# Antibody Fv substitutions against a NifU C-terminal domain protein

The target is the NIF system FeS cluster assembly NifU C-terminal domain-containing protein from the unclassified Parcubacteria group.

Target sequence: MDMEIKIKDFLEKEVKPMLGFHGGDVEFMSFNDGILKIKLKGACFGCLMSGMTLEGIEEQIRKKIPEVKKVEAI

Starting Fv, numbered sequentially along each chain: VH: QVQLLESGGGLVQPGRSLRLSCAASGFTLDDYYMHWVRQPPGKGLEWVSGSSLRGRTTVYADSVKGRFTISRDSAKNSLHLQMNSLRVEDTALYYCAKQPSIDDPELFFNALLDIWGQGTMVTVSS VL: AIRMTQSPSSLSASVGDRVTITCRASQSIYKTLNWYQQKPGKAPNLLIYAADTLASGVPSRFSGSGSGTDFTLTISSLQPEDFATYYCQQTYNDLLTFGGGTKVEIK

The two are predicted to dock like this:
């Protein structure tokens, strides 16, 4: 079971649509030791590294993929 | 059914402290992002501070950073604002406000404030 | 910090008038902008989110437009209950900055 594939699929199907309402986007960067690193793009997330919005994304991901322990923005 | 009720405002001298409370009813406050927004008499709205779920992350406007602390009391289902080193420019009606559930992502990620209290008045004067 | 500038600060209008209020951001915020209405002695109520999406229960005479730095709230035919103060709010970052407000008064 490839966790990276599962995470990328969730980002594409669930997270991107949630952000796209106002032009936000997300890109997978890495997943190691329970830490998911993503790049936030566009409207919502160009200036955020560890804000409340990033925590909201983390909560959405962890509901489905509890193996993700923390989400970091690069 | 869903309500927010602020309290703890009053008249204080500059340099003193006040602690505001916001009691939530009809929902579990820890399941929502919560905010403080203030409005000086006759002036516009100013966002003050925000708190993510269960207070995990807190953010502050530059004008209050280092002086104000947002916090939660889960047992009382309440949000709080500790205001230290008060200044005349902190004089305002203070609202607490709720962001939509994370289970409504279209609404949540637009960071709209859907339920507001009636506010509690803080007057800072010498 | 992102600054939000509303104009005009106040306007006078009659029932039936078309009213246009503008909001300008100090940097691009894409469509991360909400509009609120506030009547005297009351808390604000949401009108529009994501620049152009009408909140539930808001009359269709209200509309929003714009993206980037320039945004507009329009009331197509002003009603007596629309005399209020209107605020824009950026939600591009966590700091949720409001505009200075636009008071709509009876002419």
């Amino acid at each position: 079971m490839d966790m990276e594939i599962k995470i990328k699929d969730f980002l594409e199907k669930e997270v991107k649509p949630m952000l796209g309402f106002h032009g936000g986007d997300v890109e997978f960067m890495s997943f190691n030791d329970g830490i998911l690193k993503i790049k936030l793009k566009g409207a919502c997330f160009g200036c955020l590294m560890s804000g409340m919005t990033l925590e909201g994304i983390e909560e959405q991901i962890r509901k489905k993929i509890p193996e993700v322990k923390k989400v970091e923005a690069i | 059914q869903v309500q927010l009720l602020e309290s703890g405002g009053g008249l204080v001298q500059p340099g003193r402290s006040l602690r505001l409370s916001c009691a939530a009813s009809g929902f579990t406050l820890d399941d929502y992002y919560m905010h403080w927004v203030r409005q000086p008499p006759g002036k516009g709205l100013e966002w003050v501070s925000g708190s993510s779920l269960r207070g995990r992350t807190t953010v502050y406007a530059d004008s209050v950073k280092g002086r104000f602390t947002i916090s939660r009391d889960s047992a009382k289902n309440s949000l709080h604002l500790q205001m230290n080193s008060l200044r005349v420019e902190d004089t305002a009606l203070y609202y607490c406000a709720k962001q939509p559930s994370i289970d409504d992502p279209e609404l949540f990620f637009n960071a709209l404030l859907d339920i507001w209290g009636q506010g509690t008045m803080v007057t800072v004067s010498s | 910090a992102i600054r939000m500038t509303q104009s005009p600060s106040s306007l006078s209008a009659s029932v039936g008038d078309r009213v246009t209020i503008t909001c300008r951001a100090s940097q691009s915020i894409y469509k991360t902008l909400n509009w609120y209405q506030q009547k005297p002695g009351k808390a604000p109520n949401l009108l529009i989110y994501a620049a152009d999406t009408l909140a539930s229960g808001v009359p269709s005479r209200f509309s929003g437009s714009g993206s980037g730095t320039d945004f507009t709230l329009t009331i197509s035919s002003l009603q007596p209950e629309d005399f209020a103060t209107y605020y824009c709010q950026q939600t591009y970052n966590d700091l949720l900055t409001f505009g200075g407000g636009t008071k709509v008064e009876i002419k």

Every structure and outcome here comes from computational prediction, not from an assay.

## Design 1: heavy L53P and T57N

With heavy L53P and T57N in CDR-H2, predicted binding is reduced relative to the starting design, which remains the incumbent. Heavy L53 rests against target E59, whereas proline only grazes target E55. Heavy N57 keeps the threonine's hydrogen bond to target E55 but not its contact with target M52. Thinner packing may explain the loss, though neither substitution can be singled out.

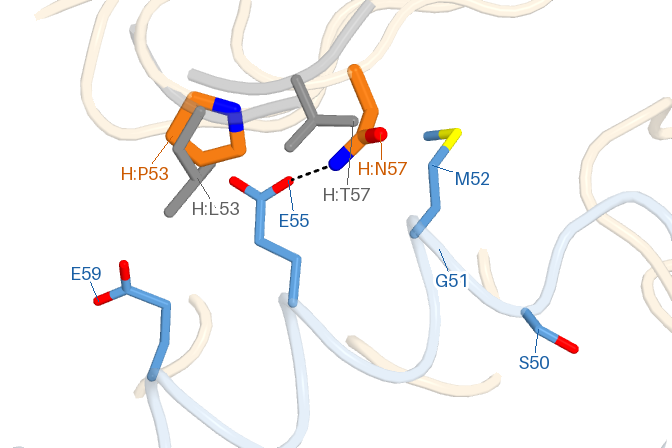
Heavy L53P and T57N near target M52, E55 and E59, with old side chains in gray, new ones in orange and target residues in blue. Throughout, dashed lines are the polar contacts of just the one model drawn; the text goes by what most predictions agree on, which may be fewer bonds.

## Design 2: heavy E106D

Heavy E106D, in CDR-H3, is predicted to be neutral and is not retained. The glutamate lies against target F21, while the shorter aspartate only brushes target M18. The glutamate's contact with the ring therefore seems to contribute little.

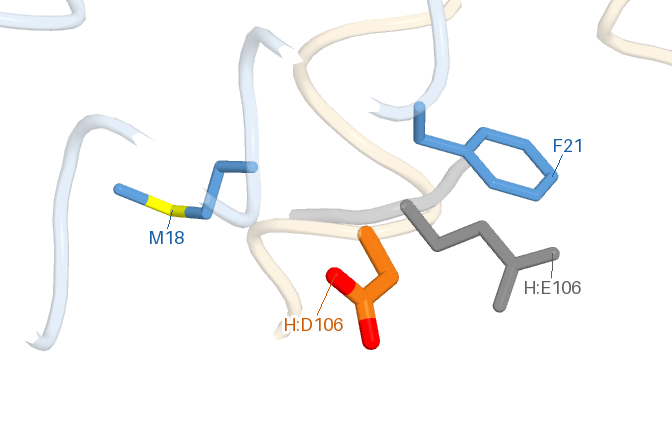
Heavy E106D with target M18 and F21.

## Design 3: heavy F109Y

Heavy F109Y, in CDR-H3, is computed to be favorable, and this design becomes the incumbent. Like phenylalanine, tyrosine sits among the helical target residues M18, L19, T53, G56, I57 and Q60. It adds hydrogen bonds to target Q60 and the backbone of target I57, while heavy I102 loses its backbone bond to target Q60. The hydroxyl probably satisfies polar groups at the edge of a hydrophobic patch without sacrificing the ring's packing.

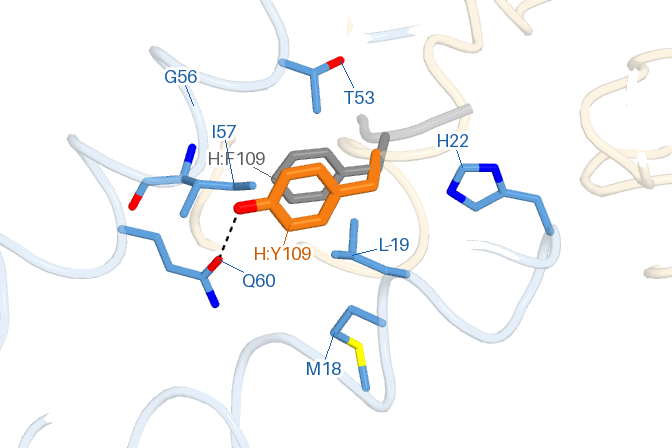
Heavy F109Y among target M18, L19, T53, G56, I57 and Q60.

## Design 4: heavy P105N and light Y30L

Combining heavy P105N with light Y30L gives a large predicted loss, and design 3 stands. Heavy P105 in CDR-H3 contacts target M18, whereas asparagine hydrogen-bonds to target E14 and Q60. In CDR-L1, light Y30 lies against target G42 and A43, but leucine only skims target G20, F21 and G23. Heavy Y109 also loses its bond to the target I57 backbone. The new polar contacts apparently do not make up for what is lost.

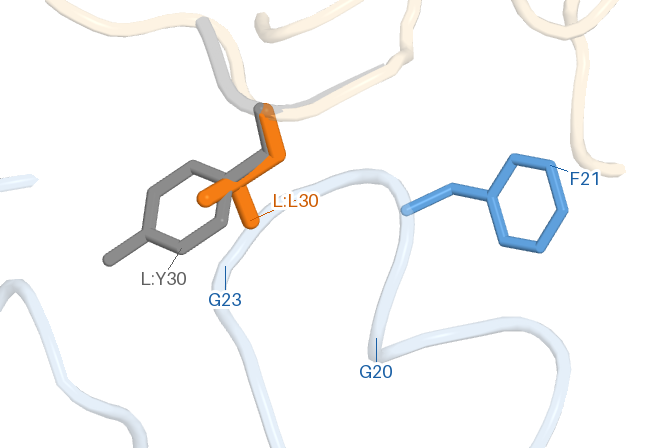
Light Y30L near target G20, F21 and G23, with the old binder superposed on the new pose.

## Design 5: heavy I102S, Y109F and N110R, and light K31Y

The design carrying heavy I102S, Y109F and N110R and light K31Y is predicted to bind more weakly and is set aside. Heavy S102 trades the isoleucine's packing against target E59 and K63 for hydrogen bonds to target Q60 and K63. Heavy R110 and light Y31 both reach target F21, but the contacts of light K31 with target H22 disappear. Heavy F109 lacks the tyrosine's hydrogen bonds, a likely contributor given design 3.

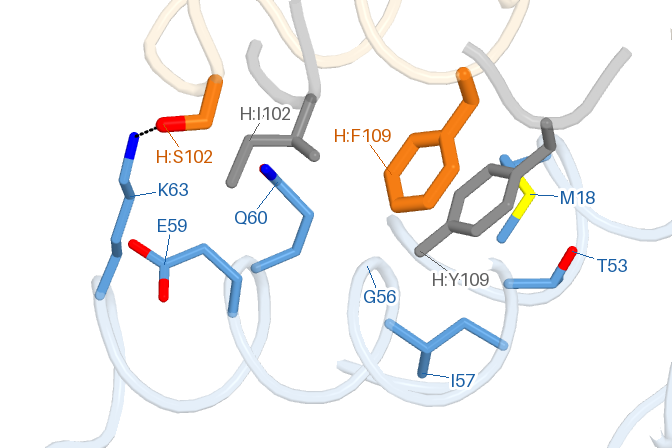
Heavy Y109F and I102S with target M18, I57, E59, Q60 and K63.

## Design 6: heavy R54H, T57H, I102P and P105I

Together, heavy R54H, T57H, I102P and P105I are computed to be strongly unfavorable, so the incumbent stays. In the incumbent, heavy T57 bonds to target E55, heavy R54 grazes target E59, and heavy I102 and P105 contact target E59, K63 and M18. The variant cannot be placed reliably on the target, so its contacts offer no explanation.

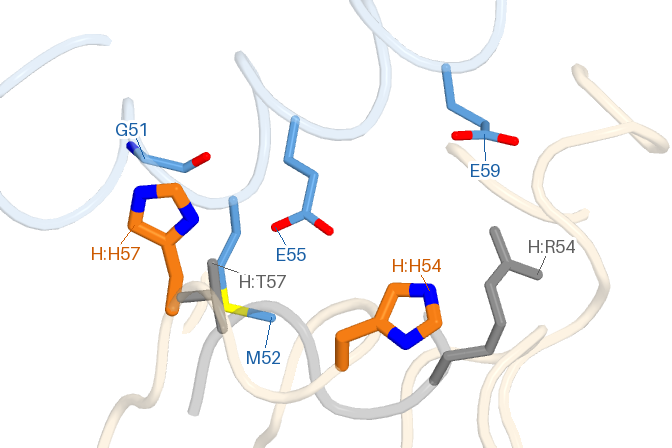
Heavy T57H and R54H with target G51, M52, E55 and E59.

## Design 7: heavy I102V, N110L and A111R, and light Y92Q

With heavy I102V, N110L and A111R and light Y92Q, predicted binding is improved, and all four substitutions enter the incumbent. Heavy V102 keeps the isoleucine's contacts with target E59 and K63 and adds target G56 and Q60. Heavy L110 settles against target F21, which asparagine scarcely reached. Heavy R111 hydrogen-bonds to target T53, where alanine had no stable contact.

In CDR-L3, light Y92 lay against target A43 and G46, whereas glutamine contacts target H22 and bonds to its backbone. Heavy Y109 also gains a backbone bond to target H22, while light D94 loses its bond to the target M52 backbone. Fuller coverage of target F21 and H22 may underlie the gain, but no single substitution can be credited.

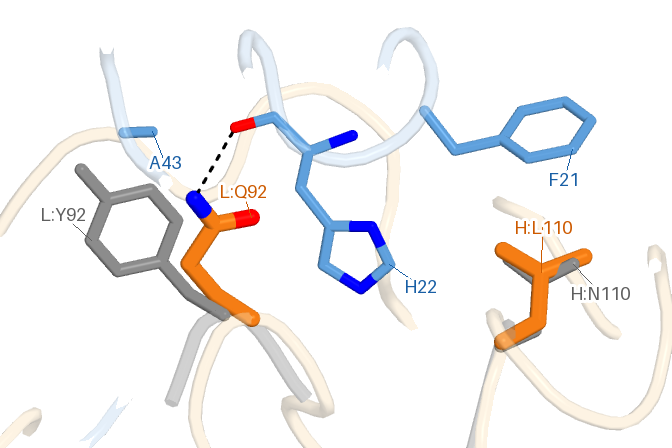
Light Y92Q and heavy N110L near target F21, H22 and A43, with the old binder superposed on the new pose.

## Design 8: light K31S

Light K31S leaves predicted binding unchanged, and design 7 stands. Lysine and serine both make only marginal contact with target F21, so the long, charged side chain appears dispensable in this CDR-L1 position.

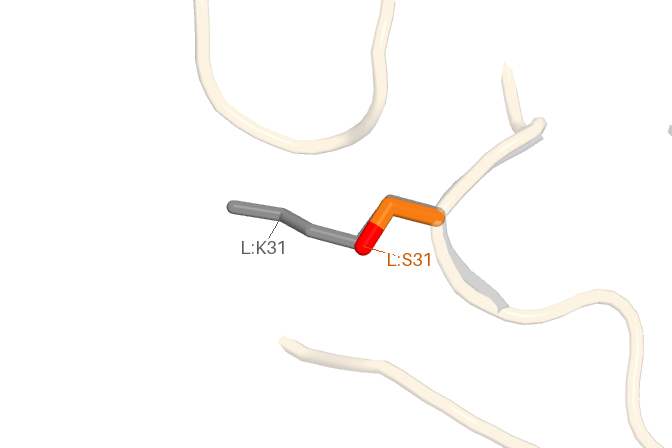
Light K31S, with no target residue near enough to be drawn.

## Design 9: heavy V102G, P105S and R111P, and light T32L

Heavy V102G, P105S and R111P with light T32L are predicted to be severely deleterious and are discarded. They replace residues that contact target G56, E59, Q60 and K63 (heavy V102), M18 (heavy P105), T53 (heavy R111), and F21 and H22 (light T32). No dependable bound structure emerges. Adding glycine and relocating a proline could reshape CDR-H3, but this is conjecture.

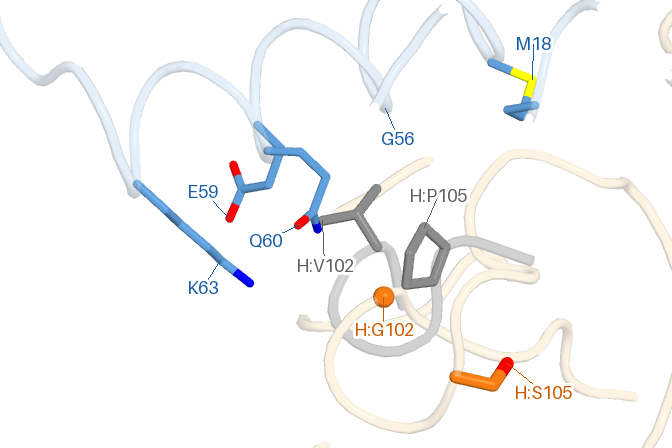
Heavy V102G and P105S with target M18, G56, E59, Q60 and K63.

## Design 10: heavy P105Q and Y109F

Pairing heavy P105Q with Y109F sharply reduces predicted binding, and the incumbent is kept. Glutamine preserves the proline's contact with target M18 and adds target Q60, but heavy V102 loses its packing against target G56, Q60 and K63. Phenylalanine keeps the ring contacts without the hydrogen bonds to target I57 and Q60. The missing hydroxyl and a shifted loop may both contribute.

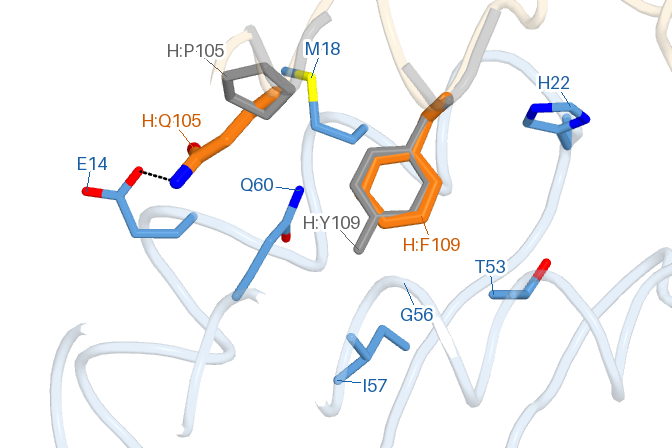
Heavy Y109F and P105Q with target M18, H22, I57 and Q60.

## Design 11: heavy T57N, V102G and P105S, and light D94M

The combination of heavy T57N, V102G and P105S with light D94M is predicted to bind far more weakly and is dropped. Heavy N57 still bonds to target E55 but shifts from target M52 to G51. Light M94 keeps the aspartate's contact with target M52 and adds T53. In CDR-H3, G102 loses nearly all the valine's contacts, S105 leaves target M18 for Q60, and Y109 loses its bond to the target I57 backbone. The weakened CDR-H3 packing is a plausible cause, although it is not isolated.

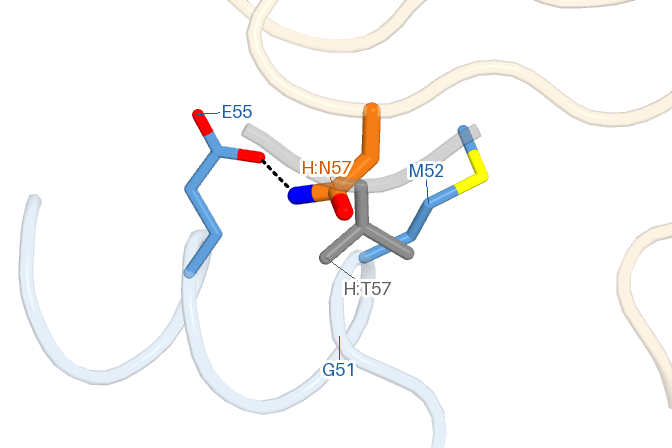
Heavy T57N with target G51, M52 and E55.

## Design 12: heavy P105L

Heavy P105L alone is computed to be unfavorable and is not adopted. Leucine keeps the contact with target M18 and also reaches target E14 and Q60, yet heavy V102 again loses its packing against target G56, Q60 and K63. Proline restricts the backbone and may hold CDR-H3 in a shape that seats its neighbors. This would fit the losses in the designs with asparagine, isoleucine, serine or glutamine here.

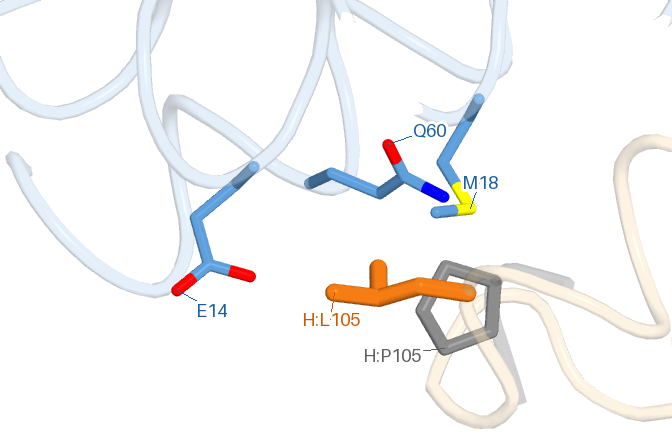
Heavy P105L with target E14, M18 and Q60.

## Design 13: heavy Y109V

Heavy Y109V produces a large predicted loss, leaving design 7 in place. Valine retains the contact with target M18 and the backbone bond to target H22, but neither packs against nor bonds to target I57 and Q60. Heavy V102 also loses most of its packing. A short, branched side chain seems unable to span the patch that the ring fills.

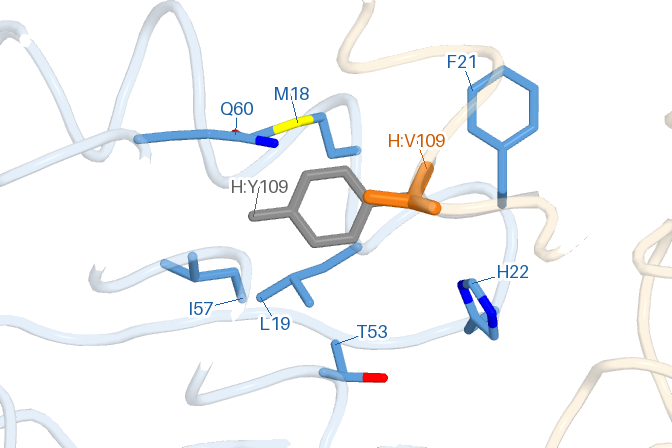
Heavy Y109V with target M18, H22, I57 and Q60.

## Design 14: light D94M

For light D94M, in CDR-L3, predicted binding is essentially unchanged, so aspartate stays. Both residues contact target M52, and methionine also reaches target M49. Neither the charge nor the extra hydrophobic contact seems decisive, which suggests that the loss in design 11 arises mainly from its other substitutions.

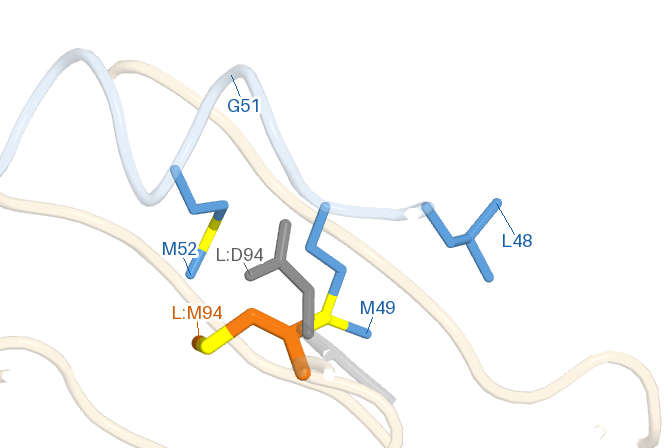
Light D94M with target L48, M49, G51 and M52.

## Design 15: heavy L53A and V102I

Heavy L53A with V102I is predicted to be neutral, and neither is carried forward. Alanine gives up the leucine's contact with target E59 and only grazes target E55. Isoleucine keeps the valine's contacts with target E59, Q60 and K63, though not G56. Unless the effects cancel, heavy position 53 needs little bulk and position 102 accepts either branched residue. Lost leucine packing is thus a doubtful explanation for design 1.

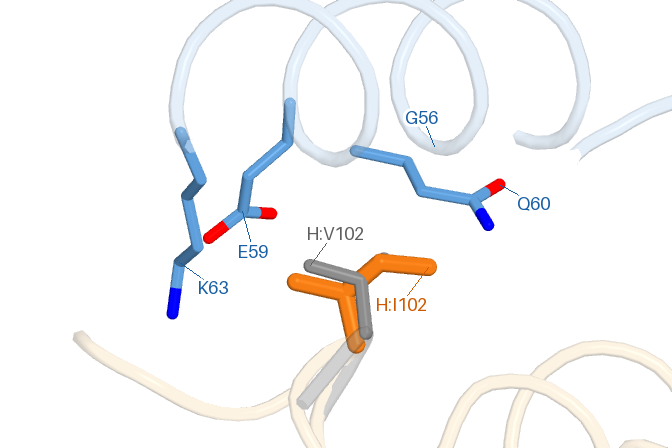
Heavy V102I with target G56, E59, Q60 and K63.

## Design 16: heavy S52R and light D94P

Heavy S52R and light D94P together are computed to be highly unfavorable, and the incumbent holds. In CDR-H2, arginine still contacts target M52 but exchanges the serine's hydrogen bond to target E55 for one to the target L48 backbone. Light P94 moves from target M52 to L48 and M49. Heavy Y33 in CDR-H1 loses its bonds to the backbone of target M52 and G56 and turns to E55. Either a bulky arginine or a constrained proline could displace this network.

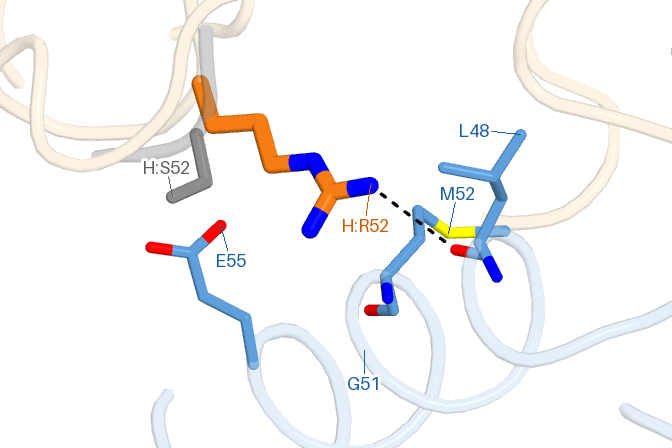
Heavy S52R with target L48, G51, M52 and E55.

## Design 17: heavy T57N and light K31S

The design with heavy T57N and light K31S is predicted to bind more tightly and becomes the incumbent. Heavy N57 keeps the threonine's contact with target M52 and its bond to E55, and it now also rests against target G51 and bonds to its backbone. Heavy L53 gains a backbone bond to target E55, while heavy V59 loses contact with target M52. Light S31, like the lysine, hardly meets target F21.

Because light K31S alone is neutral in design 8, the gain probably comes from the asparagine, whose amide can bridge target G51 and E55. The bond to target G51 is absent in designs 1 and 11, so the benefit may depend on the surrounding residues.

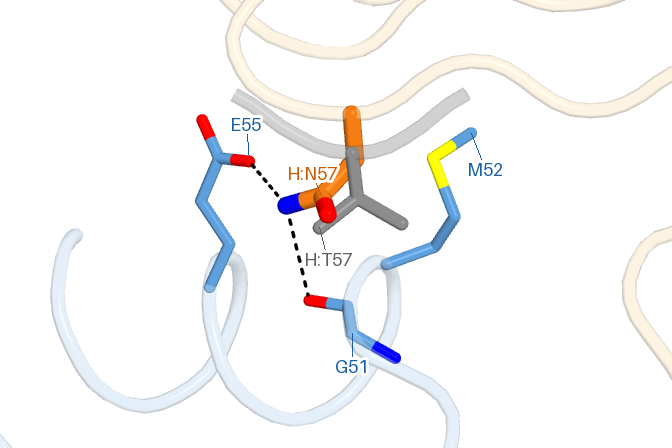
Heavy T57N beside target G51, M52 and E55.

## Final design

Design 17 is the best overall, with a confidently modelled interface and a large predicted gain over the start. It carries heavy T57N, I102V, F109Y, N110L and A111R, and light K31S and Y92Q.

Final sequence: VH: QVQLLESGGGLVQPGRSLRLSCAASGFTLDDYYMHWVRQPPGKGLEWVSGSSLRGRNTVYADSVKGRFTISRDSAKNSLHLQMNSLRVEDTALYYCAKQPSVDDPELFYLRLLDIWGQGTMVTVSS VL: AIRMTQSPSSLSASVGDRVTITCRASQSIYSTLNWYQQKPGKAPNLLIYAADTLASGVPSRFSGSGSGTDFTLTISSLQPEDFATYYCQQTQNDLLTFGGGTKVEIK

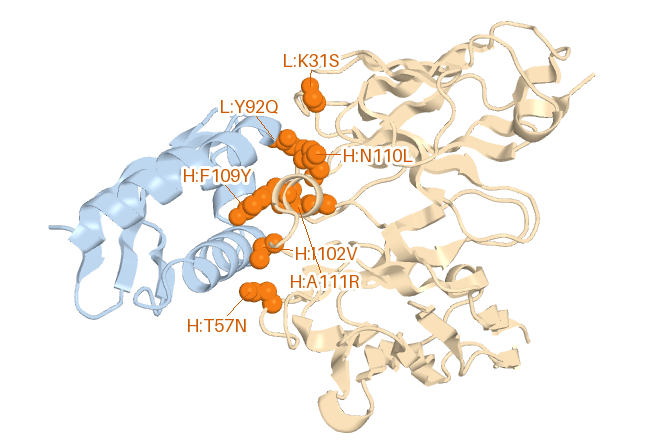
The final complex, with the target in pale blue, the binder in pale orange and side chains that differ from the start as orange spheres.

## What the predictions favor against this target

The clearest preference is for tyrosine at heavy 109, with its ring against target M18, I57 and Q60 and hydrogen bonds to the latter two. Around it, the predictions favor proline at heavy 105 and valine or isoleucine at heavy 102. Leucine at heavy 110, arginine at heavy 111 and glutamine at light 92 engage target F21, T53 and H22, respectively, and are supported only as part of a group.

Along target G51 to E58, the favored arrangement uses compact polar residues, heavy S52 and N57, to bond to target E55 while contacting M52. Heavy Y33 bonds to the target backbone and heavy R56 forms a salt bridge with target E58, although neither is tested by substitution. Aspartate at heavy 106, alanine at heavy 53, serine at light 31 and methionine at light 94 appear to be tolerated.

The predictions argue against removing the ring or hydroxyl of heavy Y109 and against replacing heavy P105. Glycine or serine at heavy 102, arginine at heavy 52 and newly introduced prolines also warrant caution, though they appear only in combinations. Extra contacts at one position tend to bring no predicted benefit when they unseat its neighbors.